Q: The target is a DUF7674 domain-containing protein from an Acidobacteriota bacterium.

Target sequence: MRGAARLKLDENQMITQSQVMPLLLDACPGFQPVWQEHLAWWKGEEPGAFNDAAEFARYLVESYERGETHEFTAAFAAVEKTLIEGDEEARGLVTIGVIEALQTVASHSCGAHVFIQWPGPTSRVAWAQIEKLWQGKRSLMDVIRSERHHLERKIP

Starting nanobody, numbered sequentially: QVQLQESGGGLVQAGGSLRLSCAASGTDISLFSNGWYRQAPGKEREFVAAIYPLDFTNYADSVKGRFTISRDNAKNTVYLQMNSLKPEDTAVYYCAVGIESGPRPSAYDYWGQGTQVTVSS

Predicted starting complex, target first:
Amino acid sequence: MRGAARLKLDENQMITQSQVMPLLLDACPGFQPVWQEHLAWWKGEEPGAFNDAAEFARYLVESYERGETHEFTAAFAAVEKTLIEGDEEARGLVTIGVIEALQTVASHSCGAHVFIQWPGPTSRVAWAQIEKLWQGKRSLMDVIRSERHHLERKIP
Amino acid sequence: QVQLQESGGGLVQAGGSLRLSCAASGTDISLFSNGWYRQAPGKEREFVAAIYPLDFTNYADSVKGRFTISRDNAKNTVYLQMNSLKPEDTAVYYCAVGIESGPRPSAYDYWGQGTQVTVSS
Repeated sequence: MRGAARLKLDENQMITQSQVMPLLLDACPGFQPVWQEHLAWWKGEEPGAFNDAAEFARYLVESYERGETHEFTAAFAAVEKTLIEGDEEARGLVTIGVIEALQTVASHSCGAHVFIQWPGPTSRVAWAQIEKLWQGKRSLMDVIRSERHHLERKIP
Repeated sequence: QVQLQESGGGLVQAGGSLRLSCAASGTDISLFSNGWYRQAPGKEREFVAAIYPLDFTNYADSVKGRFTISRDNAKNTVYLQMNSLKPEDTAVYYCAVGIESGPRPSAYDYWGQGTQVTVSS
């Protein structure tokens, strides 16, 4: 469909931040009941897009720990699509709210490295950027833990 | 030692603008999440805006379109440009720096002393 190529390339139809969670839910039907519990926990308050994304990140780690990874290809394809087709708010949500959150949650259990096989090419670049920041933060955390000397960032 | 110093608060008429600054020392803010929170008398401290690593931003719904967070890494300073101010924006505004990202106060490790913003009707 050569005539439709212009419509497919219309960059004004970017994925918005509010469209991200619907895409993740479509990719991961197993997330739906966890999502409903999350909304119920907030009792009609709006959790915020980043709290929503953090719940998704926890779902992925818990799924991995149960050996249930059949949704991960679709999950990371949705993240990849958002990085390519999203506006700045949507890209920030998946970069910080999903990727960074996933690395954080996984670091307390299975380790972030177990997820390296599913991210697409754009997601791998974002993944590596965040990993580099963690390395920078770790060095500063060591300085903070040496008791007030050169406390530039971080809790003692 | 990480220290954060807010400035730029004051009294302004509704519809007016203010620019808050948060100068950081003892830290390179470019590696971390930087946030603005506010607390009105008798209320809980609430999220206003954050700038995350890689310069991604997040705003509370109540301030979207009116407030802009930015960062000047050379000056190690975070700014909050507040336009179209309303009496409901009256609060003490706090800047914060954190190793983790997110809108919850528990994500932030260091806090400033606060600066008063008062919006009169």

The structures and outcomes here come from a structural model and, though plausible, are untested by experiment.

The first mutant is I99E+Y110T, in CDR3. I99 touches target M141 and hydrogen-bonds to K137 through its backbone, while Y110 rests on target I144. What happens?

A: It underperforms the starting design in silico, with no reliable binding mode. Losing nonpolar cover over the target's methionine and isoleucine may be the cause, though either mutation could be responsible.

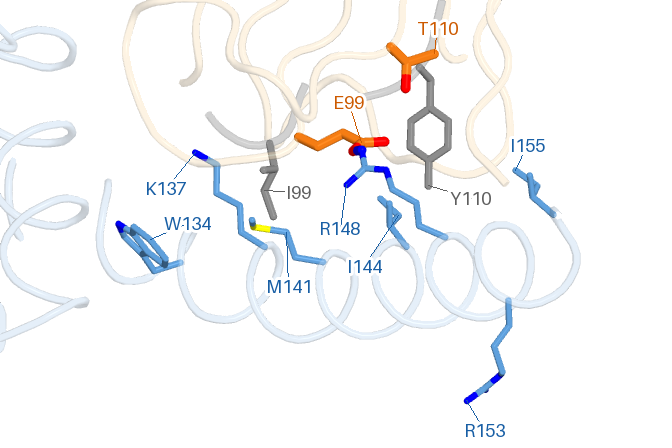
I99E+Y110T near target K137, M141 and I144, with old side chains gray, new ones orange and target residues blue. Dashes in these pictures mark polar contacts in a single prediction; the text follows the consensus of the predictions, so the two can differ.

Q: What about E100Q+G102L, also in CDR3? The nanobody's E100 touches target T104, and G102 has no lasting contact.

A: This one outperforms the start in silico and becomes the incumbent. The pose shifts: Q100 has no stable partner, L102 meets target N51, and Y110 gains a hydrogen bond to target E147. Added contact surface or the removed charge could each help.

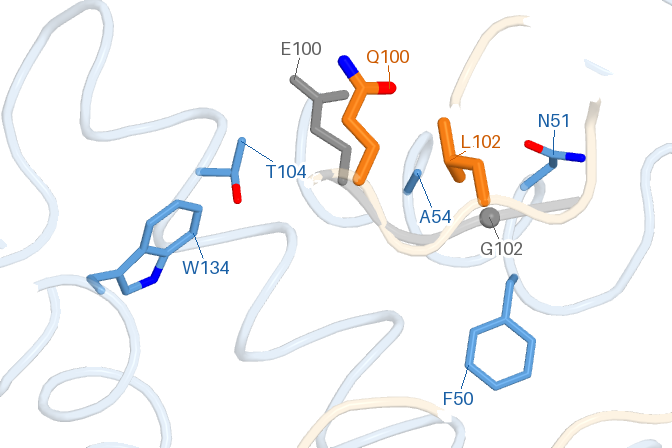
E100Q+G102L beside target F50, N51 and T104.

Q: In the incumbent, I99 lies against target M141 and I144. How does I99K do?

A: It underperforms badly in silico, and the model cannot place it with confidence. A charged tip probably suits this greasy patch poorly.

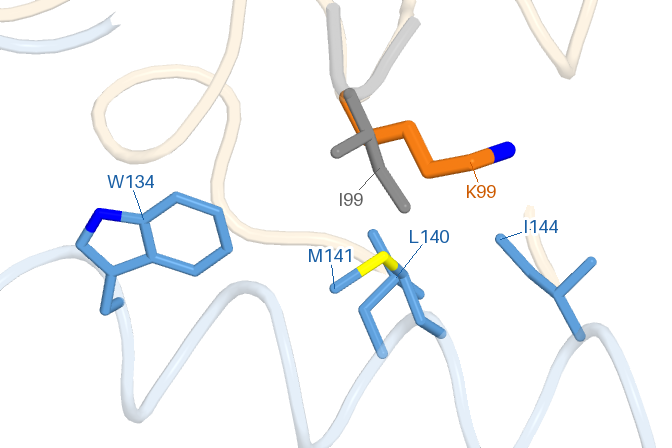
I99K with target L140, M141 and I144.

Q: And F56N+I99T? F56, in CDR2, covers target R91, G92, T95 and I96, while I99 touches target M141 and I144.

A: The pair underperforms by a wide margin in silico, leaving no dependable pose. Both replacements are smaller and more polar, so lost hydrophobic contact is plausible at either site.

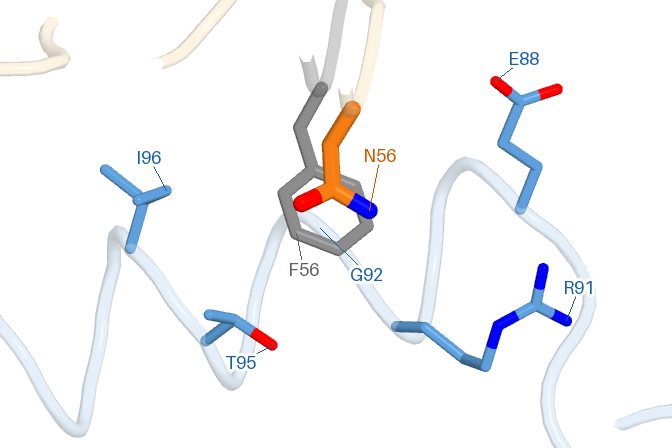
F56N beside target R91, G92, T95 and I96.

Q: Next is L54S+S106R. L54, in CDR2, touches target Q129, I130 and L133; S106, in CDR3, has no regular partner.

A: In silico, it underperforms the incumbent. The nanobody docks differently, with S54 hydrogen-bonding to target E100 and R106 meeting target W41 and forming a salt bridge with E55. These new contacts apparently do not make up for the old arrangement.

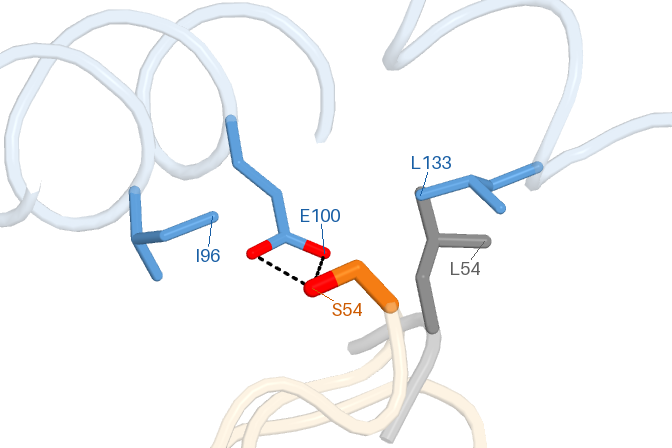
L54S near target I96, E100 and L133, with the old binder overlaid on the new pose.

Q: What of F32Y+L102G? F32, in CDR1, sits against target K137 and L140, and L102 against target N51.

A: It heavily underperforms in silico and finds no convincing pose. Tyrosine's hydroxyl may be awkward to bury, or glycine may loosen CDR3 while giving up a contact. The pairing leaves that unresolved.

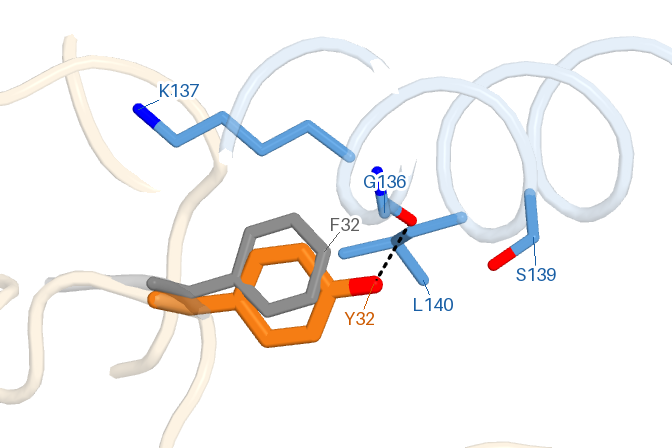
F32Y near target G136, K137 and L140.

Q: Y108, in CDR3, has no sustained contact with the target. What does Y108W do?

A: It underperforms in silico. W108 finds no partner either, though the pose shifts and the backbone of nanobody L31 gains a hydrogen bond to target K137. The contacts do not explain the decline.

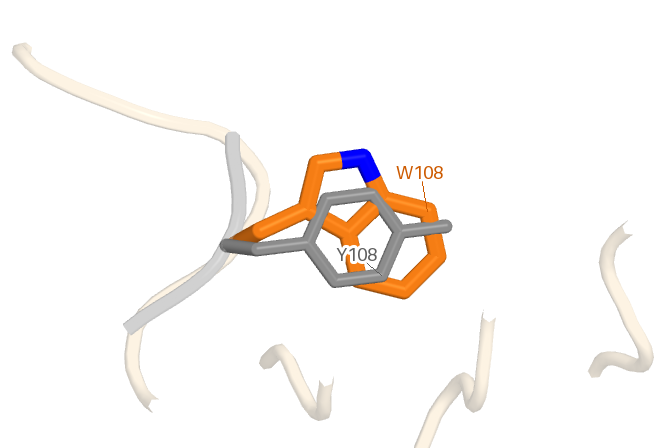
Y108W, with the old binder overlaid on the new pose and no target residue near enough to draw.

Q: How about F32W+D55K? F32 touches target K137 and L140, whereas D55, in CDR2, has no consistent contact.

A: The incumbent stays, as this mutant underperforms in silico. In a shifted pose, W32 meets target L140 and I144, and K55 only grazes target E88. Nanobody N58 gains a hydrogen bond to target Q17 and I99 reaches target L140, but L54 loses target I130. The larger ring or the reversed charge may displace the loops.

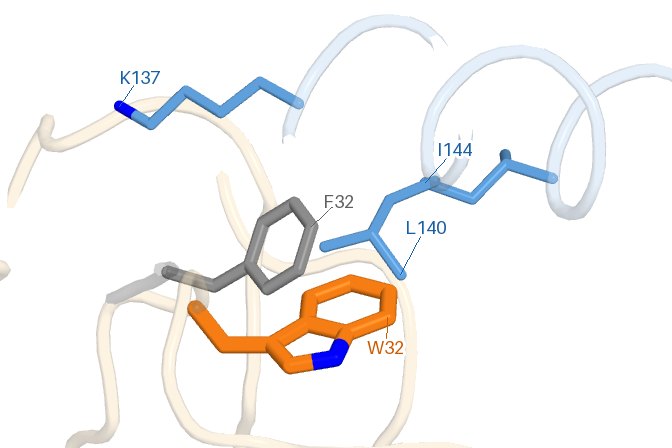
F32W among target K137, L140 and I144.

Q: Y52, in CDR2, rests against target F50 and I96. What follows from Y52V?

A: It underperforms sharply in silico, without a trustworthy pose. Valine is hydrophobic, but probably too short to replace a ring spanning those side chains.

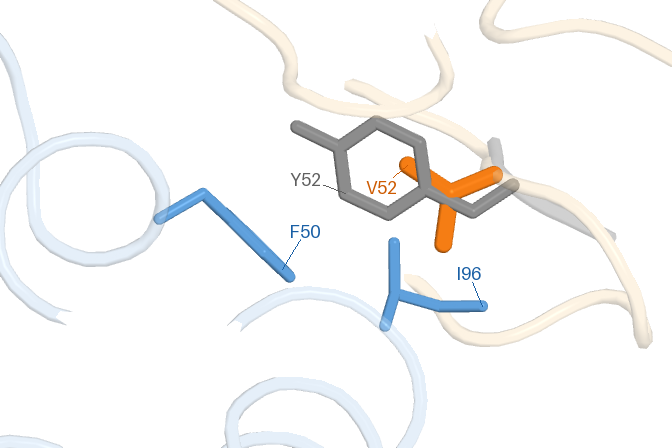
Y52V with target F50 and I96.

Q: And L54A, at the leucine touching target Q129, I130 and L133?

A: In silico it underperforms severely, and its placement becomes uncertain. This mutation stands alone, so it implicates the leucine directly: a methyl group likely leaves too much space unfilled.

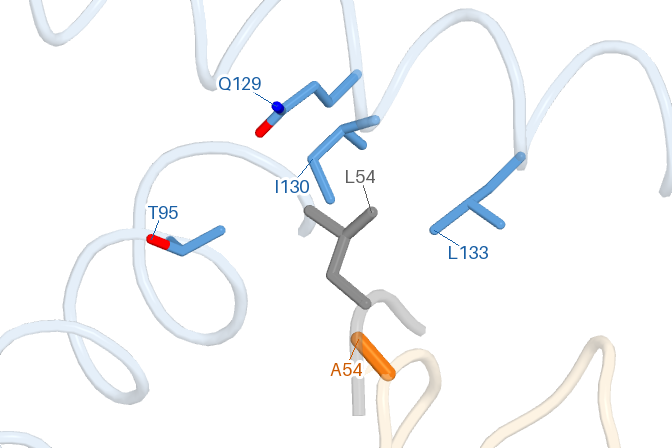
L54A near target Q129, I130 and L133.

Q: L54F+D55G changes that same leucine and its neighbor, which has no firm contact. How does it fare?

A: It underperforms in silico. The pose shifts, with F54 touching target Q129 and L133 but not I130, and G55 just brushing target E88. Leucine's shape may fit better than a flat ring, although glycine's flexibility could also contribute.

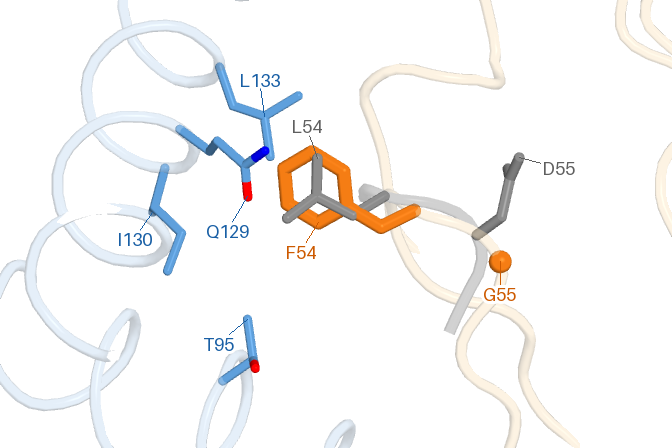
L54F+D55G beside target Q129, I130 and L133.

Q: F56 covers target R91, G92, T95 and I96. What about F56Q?

A: This greatly underperforms in silico, yielding no credible pose. Glycine leaves an open spot on a helix where a ring can lie flat, and a flexible, polar glutamine is probably a poor substitute.

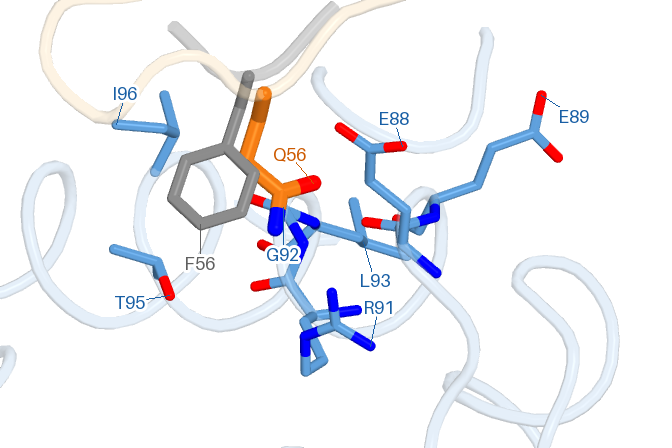
F56Q near target R91, G92, T95 and I96, with the variant overlaid on the earlier pose.

Q: Now S101L+Y108I, in CDR3. S101 hydrogen-bonds to target E100, and Y108 has no lasting contact. The result?

A: It underperforms drastically in silico, with no well-defined pose. Leucine cannot replace the hydroxyl's hydrogen bond, but position 108 may matter too, since Y108W alone also does worse.

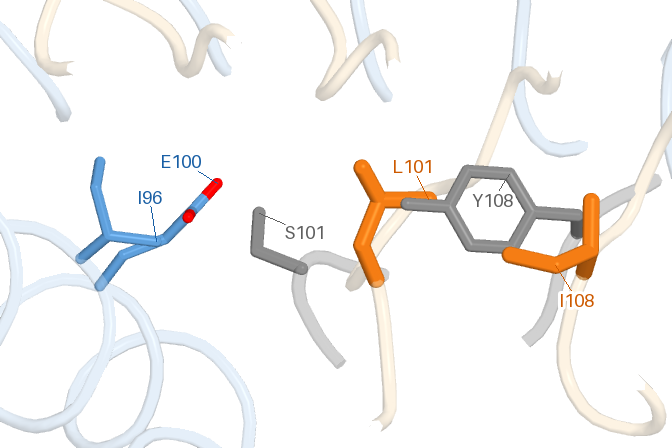
S101L+Y108I with target I96 and E100.

Q: L31, in CDR1, touches target G136. How does L31E compare?

A: It outperforms the incumbent in silico and replaces it. E31 lies against target L133. Glutamate may suit a partly exposed position near target K137, but no salt bridge appears, so the contacts leave the gain largely unexplained.

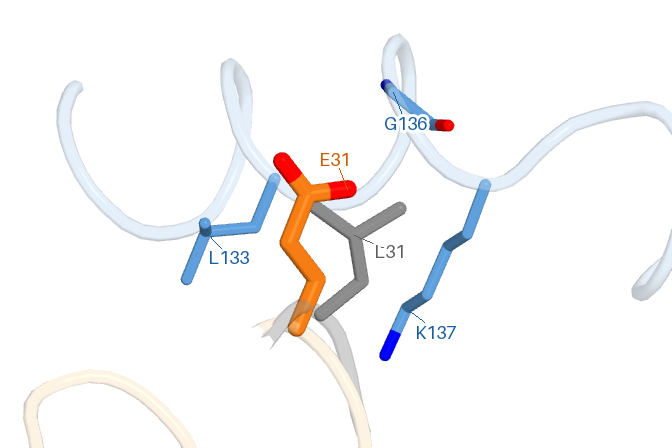
L31E beside target L133, G136 and K137.

Q: P103, in CDR3, touches target F50 and N51. What does P103E bring?

A: In silico it outperforms the incumbent, and it is carried forward. E103 touches target G48 and F50 and hydrogen-bonds to the backbone of A49, F50 and N51. Its carboxylate likely caps the start of that helix, where backbone NH groups lack partners.

Elsewhere, nanobody K64 gains a salt bridge with target E89, F32 reaches target G136, and L102 reaches target F50. L54 loses target L133, and F56 loses target R91.

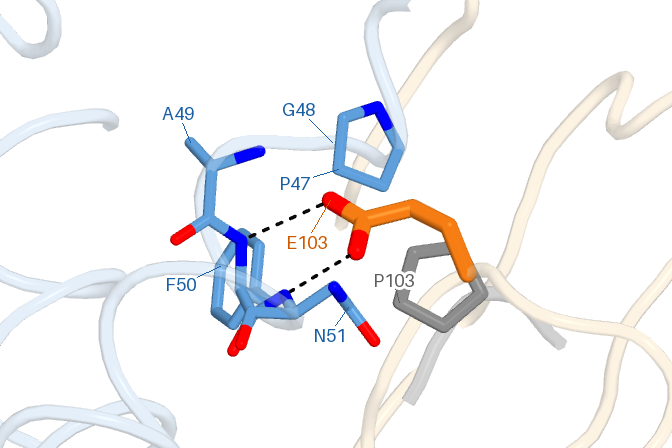
P103E with target G48, A49, F50 and N51.

Q: I99 now touches target K137, L140 and M141. What about I99Y?

A: It underperforms by a long way in silico. Y99 contacts target T104, K137 and M141, but not L140. Nanobody S101 trades its hydrogen bond to target E100 for one to N51 and touches F50, L102 loses both F50 and N51, and F56 regains target R91. The bulkier ring seems to push CDR3 out of register, suggesting that this site needs a compact, nonpolar side chain.

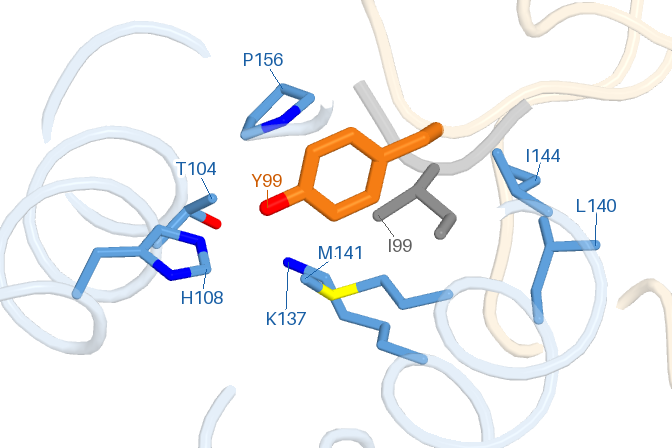
I99Y near target T104, K137, L140 and M141.

Q: Which design is best overall?

A: The one carrying L31E+E100Q+G102L+P103E. It far outperforms the start in silico, with a confidently predicted interface.

Final sequence: QVQLQESGGGLVQAGGSLRLSCAASGTDISEFSNGWYRQAPGKEREFVAAIYPLDFTNYADSVKGRFTISRDNAKNTVYLQMNSLKPEDTAVYYCAVGIQSLERPSAYDYWGQGTQVTVSS

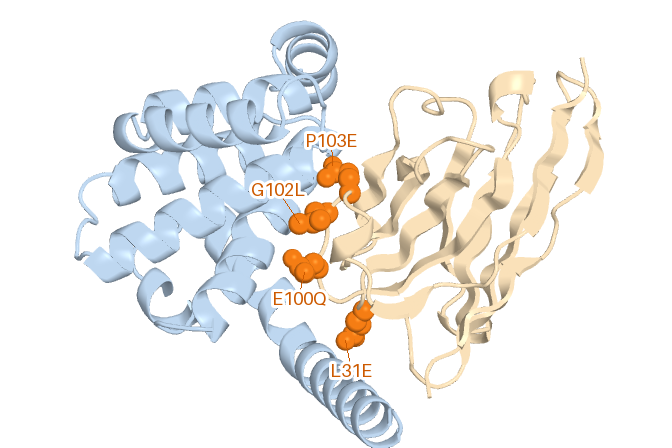
The whole final complex, with the target pale blue, the binder pale orange and side chains that differ from the start as orange spheres.

Q: What does this target want from a binder?

A: The predictions favor a closely fitted hydrophobic center. That means aromatic rings at nanobody position 52, against target F50 and I96, and at 56, over target G92, T95 and I96. It also means leucine at 54, by target Q129, and isoleucine at 99, against target K137, L140 and M141.

Around that center, they favor glutamate at 103, facing the backbone of target A49 to N51, and at 31, for less clear reasons. Support for nanobody F32, Q100, S101, L102 and Y110 is less direct, because those positions change only in pairs.

The changes to avoid are shrinking 52 or 54, making 56 polar, and putting charge or extra bulk at 99. Even nanobody Y108, with no steady contact, appears best left alone.